# Tuning a nanobody against the ATP synthase epsilon chain

The target is the ATP synthase epsilon chain from Chloroflexota: MSSTHVEIITLEKVVYSGDVESVVVPGAEGQLGILANHASLMSILSTGLIRLISEGNEVRFNVDGGFIEVNKNSVTILADSCETVE

The starting nanobody, numbered sequentially rather than by an antibody scheme: QVQLVESGGGLVQAGGSLRLSCAASGSISRIYIMGWYRQAPGKQREVVATSSSSGITLYADSVKGRFTISRDNDKNTVDLQMNNLKPEDTADYYCRAIVLLRSGEVTNYWGQGTQVTVSS

All structures and binding effects here come from computational prediction, not from laboratory measurement.

## Step 1: Positions 58 and 98

The predicted effect of L to V at position 58 plus I to F at position 98, judged against the starting sequence, is reduced binding. The binder's L58 (CDR2) lies against target M42, S43 and I44, and its I98 (CDR3) against target F67. The variant cannot be placed reliably. Shorter valine may underfill its site, or phenylalanine may fit poorly, but the pair hides which matters.

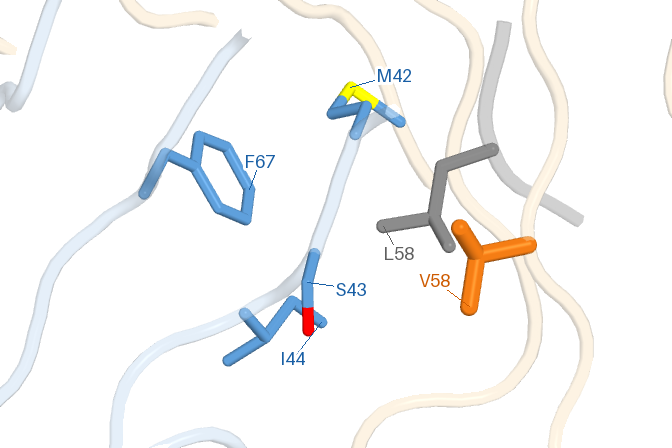
L to V at position 58 near target M42, S43, I44 and F67, with the old side chain gray, the new one orange and the target blue. Only one of the repeated predictions is pictured each time, with dashes for its possible hydrogen bonds; a bond that most other predictions lack is treated as absent in the text.

## Step 2: Position 98

With I to W at position 98, predicted binding strength seems level with the parent sequence. The large indole gives up target F67 and reaches L11, L78, A79 and D80, while binder V106 loses target L11. These gains and losses may cancel, and the parent sequence stays.

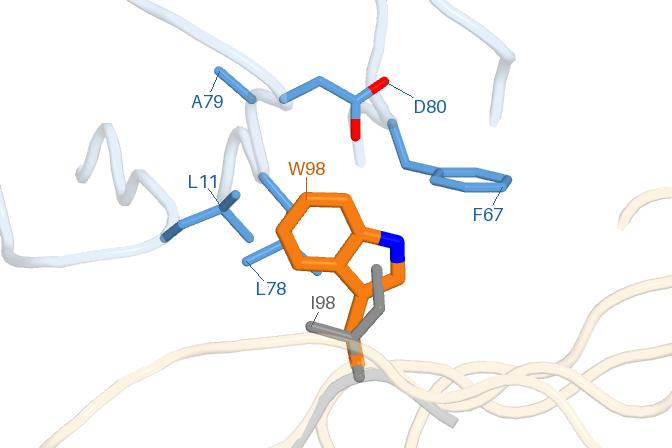
I to W at position 98, with target L11, F67, L78, A79 and D80.

## Step 3: Positions 32 and 106

Once Y to E at position 32 and V to E at position 106 are introduced, the nanobody becomes a weaker predicted binder. Its Y32 (CDR1) normally covers target I9 and L78, and its V106 (CDR3) covers I9 and L11. No dependable binding mode emerges for the variant, plausibly because burying carboxylates against hydrocarbon strips their water without offering a partner.

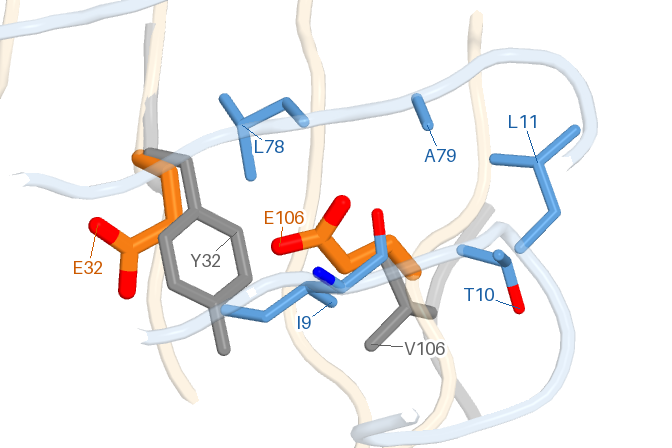
Glutamates at positions 32 and 106, laid onto the earlier pose beside target I9, T10, L11, L78 and A79.

## Step 4: Positions 58 and 106

The variant with L to K at position 58 and V to L at position 106 is expected to lose affinity. Its placement is too uncertain to read contacts from. Lysine brings charge to a site facing target M42 and I44, while leucine changes the shape presented to target I9 and L11. Either could be responsible.

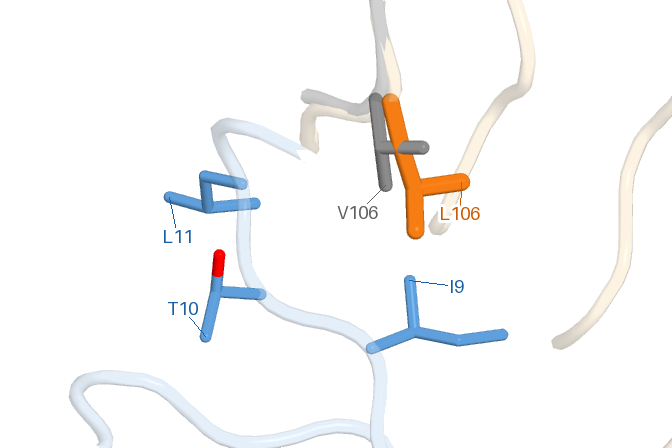
V to L at position 106, laid onto the earlier pose beside target I9, T10 and L11.

## Step 5: Position 54

For S to T at position 54, the prediction is about equal affinity. This CDR2 residue keeps its hydrogen bond to target E69 and adds one to N71. An extra polar bond often buys little, since it replaces bonds to water, which may be the case here. Serine stays.

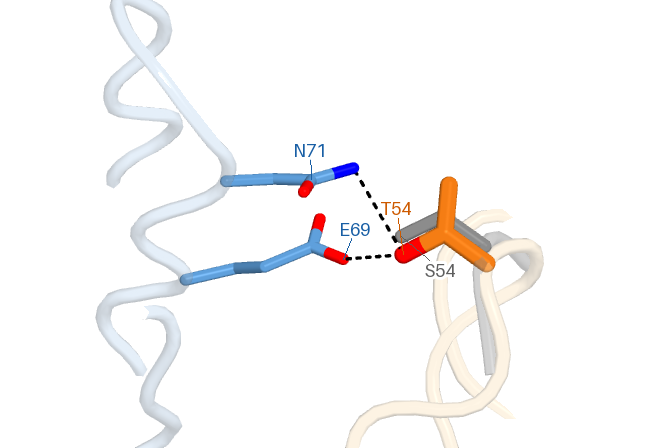
S to T at position 54, with target E69 and N71.

## Step 6: Position 105

According to the structural model, E to D at position 105 leaves binding essentially unaffected. The CDR3 glutamate only grazes target L11, and the shorter aspartate makes no lasting contact, so there seems to be little to lose. The mutation is not kept.

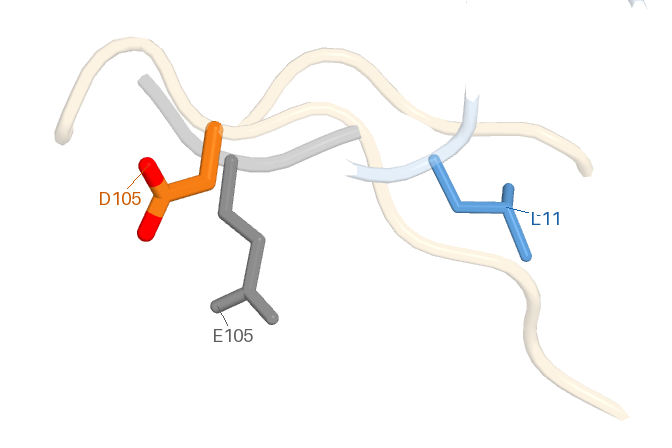
E to D at position 105, with target L11.

## Step 7: Position 106

The computed effect of V to E at position 106 alone is a reduction in binding. Valine's nonpolar contact with target I9 and L11 gives way to a complex that cannot be modelled with confidence. This mutation therefore does harm without its partner from step 3, probably by putting charge on a hydrophobic patch.

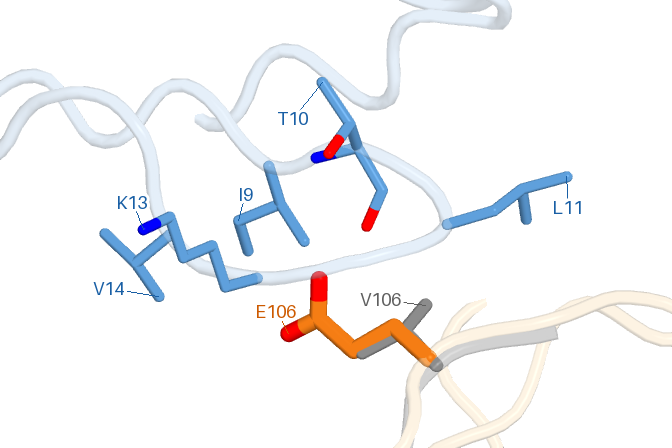
V to E at position 106, laid onto the earlier pose beside target I9, T10, L11, K13 and V14.

## Step 8: Positions 52 and 105

Predicted binding with S to G at position 52 and E to R at position 105 is stronger than for the parent sequence. Binder S52 had hydrogen-bonded to target E69, whereas glycine only brushes M42 and E69. Binder S54 now bonds to E69 through its backbone instead of its side chain and takes over target N71 from binder I56. Binder T50 gains target M42.

Removing the serine may let CDR2 settle more closely. However, binder R105 lightly contacts target E12, so the charge reversal could also help. Both mutations enter the parent sequence.

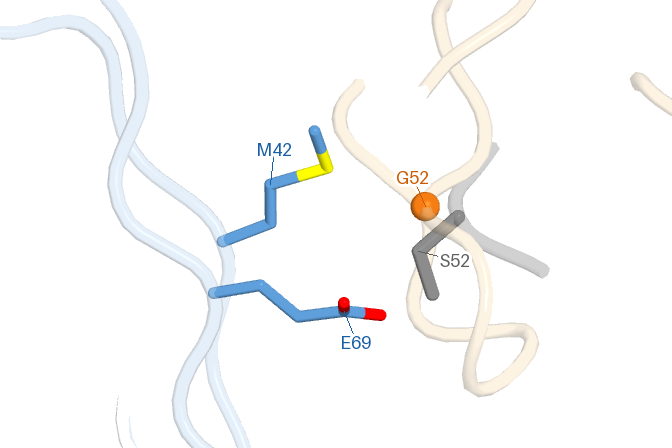
S to G at position 52, with target M42 and E69.

## Step 9: Positions 33 and 50

With I to L at position 33 and T to V at position 50, the nanobody becomes a much tighter predicted binder. L33 (CDR1) keeps target F67 and L78 but releases M42. V50 (CDR2) meets target M42 and F67 as threonine did, with a methyl replacing the hydroxyl, which should suit these nonpolar neighbours.

Target E69 also gains hydrogen bonds from binder S53 and the backbones of G55 and I56, although binder R96 loses its salt bridge to target D80. A better-seated CDR2 may explain the gain, but neither mutation is tested alone. Both carry forward.

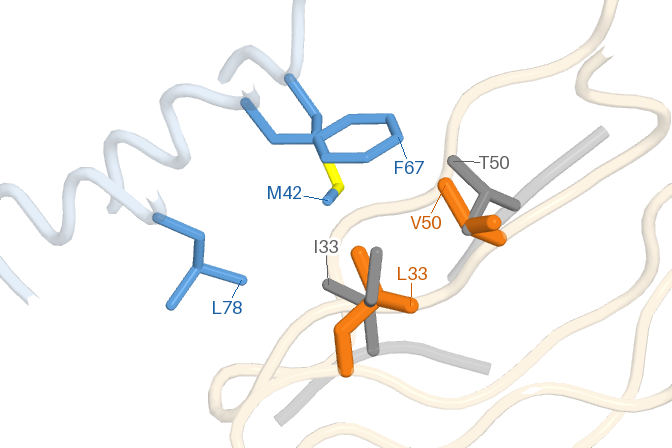
I to L at position 33 and T to V at position 50, with target M42, F67 and L78.

## Step 10: Positions 32 and 54

Combining Y to I at position 32 with S to D at position 54 is expected to cost a great deal of affinity. The binder shifts: its I32 leaves target I9 and L78 and merely skims E69 and T76, while its D54 bonds to target S40 instead of E69.

Binder G55 and I56 lose their backbone bonds to E69, and binder R30 loses a salt bridge to target E7. New contacts from binder S53 and R96 apparently cannot compensate. Losing the aromatic ring and placing an acid near E69 are both plausible causes.

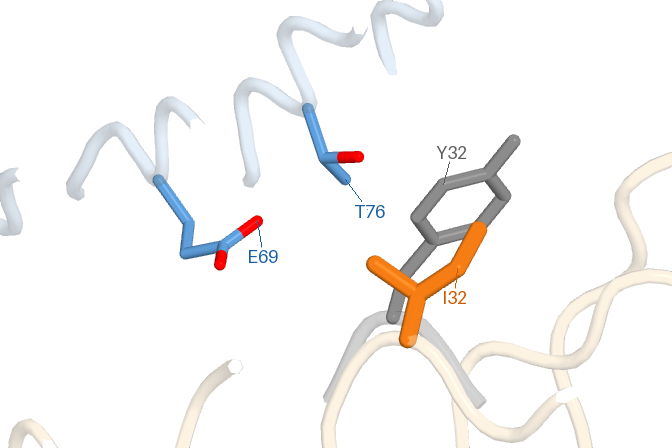
Y to I at position 32 near target E69 and T76, with the old binder laid onto the new pose.

## Step 11: Position 98

On the current parent sequence, I to W at position 98 gives a predicted affinity gain. Isoleucine by now contacts just target L11. Tryptophan spreads across T10, L11, L78 and A79 and hydrogen-bonds to the T10 backbone, while binder L33 regains target M42.

Indole offers both a broad nonpolar face and an NH donor. The same mutation is neutral in step 2, where the T10 bond is absent, so the intervening mutations seem to position it better. W98 is kept.

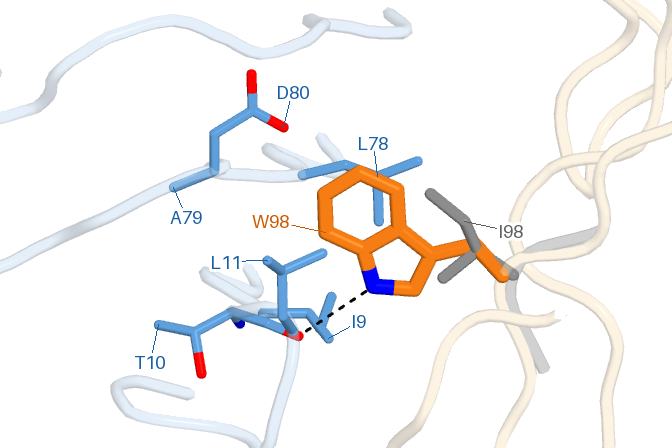
I to W at position 98, with target I9, T10, L11, L78, A79 and D80.

## Step 12: Positions 32 and 52

According to the model, Y to F at position 32 with G to S at position 52 sharply decreases binding. Phenylalanine still covers target I9 and L78. Binder S52 and S54 make side-chain bonds to target E69, but binder S53 loses its backbone and side-chain bonds to it, and the salt bridge from binder R30 to target E7 disappears.

Serine may disturb the loop shape that glycine allows, consistent with step 8, though the missing tyrosine hydroxyl could also matter.

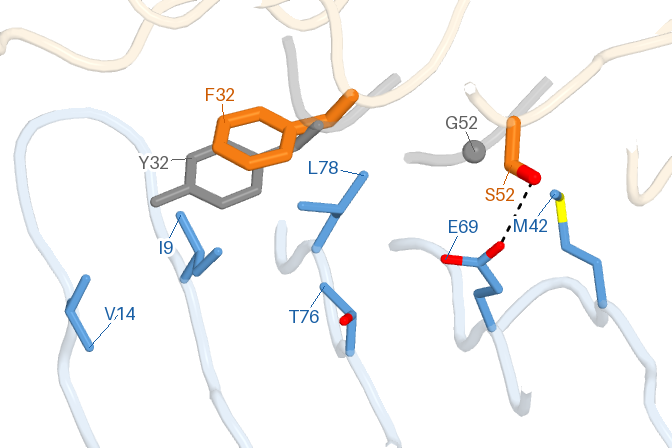
Y to F at position 32 and G to S at position 52, with target I9, V14, M42, E69, T76 and L78.

## Step 13: Position 54

The modelled effect of S to G at position 54 is roughly neutral. Contact with target N71 goes, but the backbone bond to E69 survives, suggesting that the main chain does the useful work here. Serine is retained.

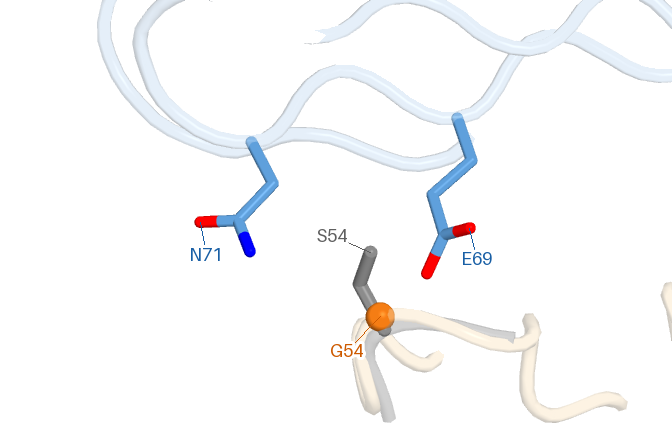
S to G at position 54, with target E69 and N71.

## Step 14: Positions 50 and 98

With V to T at position 50 and W to I at position 98, predicted binding falls below that of the parent sequence. Threonine keeps target F67 but loses M42. Isoleucine only just reaches target L78, giving up tryptophan's broad contact and its bond to T10. That agrees with step 11, although position 50 may contribute too.

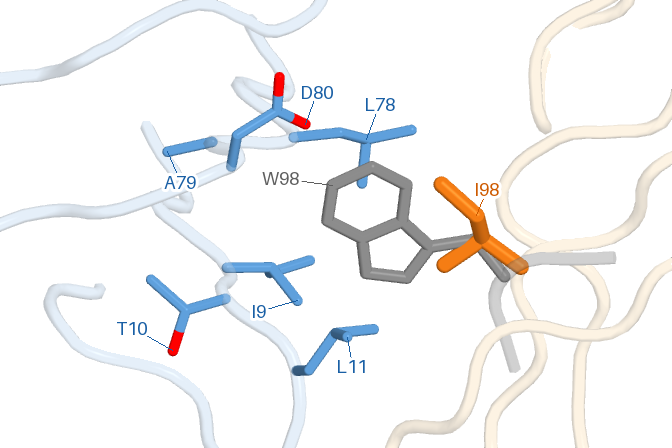
W to I at position 98, with target I9, T10, L11, L78, A79 and D80.

## Step 15: Positions 53 and 107

Once S to E at position 53 and T to S at position 107 are introduced, the nanobody is predicted to bind more tightly. Binder E53 (CDR2) keeps the backbone bond to target E69 but loses the side-chain one, and S107 (CDR3) grazes target L11 as threonine did. Binder L33 and V50 both lose target M42. These contacts do not explain the gain. Both mutations join the parent sequence.

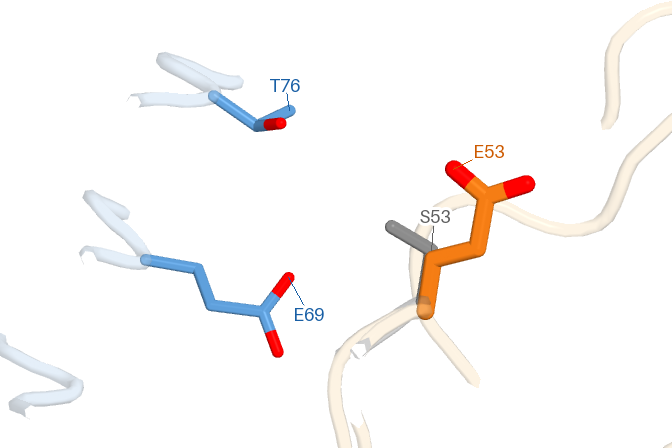
S to E at position 53, with target E69 and T76.

## Step 16: Positions 50 and 55

The variant with V to I at position 50 and G to K at position 55 is expected to lose affinity. Isoleucine adds target M42 to its F67 contact, and lysine preserves the backbone bond to target E69, so the contacts show no clear cause. Crowding at position 50 or strain from replacing a loop glycine is possible. The parent sequence stands.

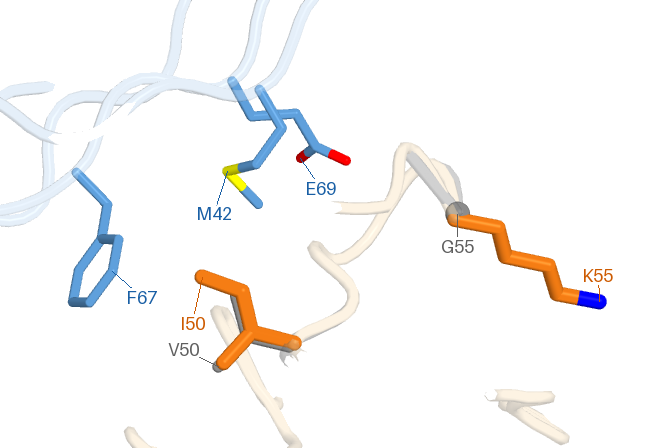
V to I at position 50 and G to K at position 55, with target M42, F67 and E69.

## What this target wants

The best design comes from step 15, with a confidently modelled interface and far better predicted binding than the start: QVQLVESGGGLVQAGGSLRLSCAASGSISRIYLMGWYRQAPGKQREVVAVSGESGITLYADSVKGRFTISRDNDKNTVDLQMNNLKPEDTADYYCRAWVLLRSGRVSNYWGQGTQVTVSS

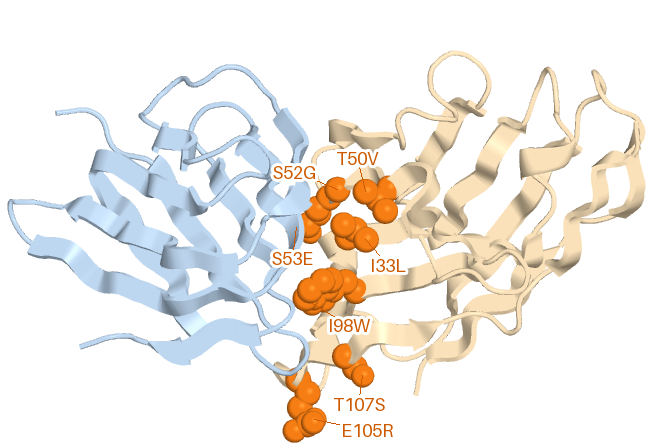
The final complex, target pale blue and binder pale orange, with side chains that differ from the start as orange spheres.

The predictions favor nonpolar cover for the target's hydrophobic surface. Binder Y32 covers target I9 and L78, while L33, V50, I56 and L58 share the area around target M42, I44 and F67. In CDR3, they favor tryptophan at position 98, bonded to the target's T10 backbone, and valine at 106, which contacts target I9 and L11 and makes a backbone bond with E12.

They also favor a CDR2 that holds target E69 through the backbones of positions 53 to 56, with glycine at 52 and 55. Serine, threonine or glycine appears acceptable at 54. Binder R30 adds a salt bridge to target E7.

The clearest thing to avoid is glutamate at binder position 106. Replacing Y32, G52, G55 or L58, or putting aspartate at 54, also accompanies predicted losses, but only in paired mutations, so those warnings are less certain.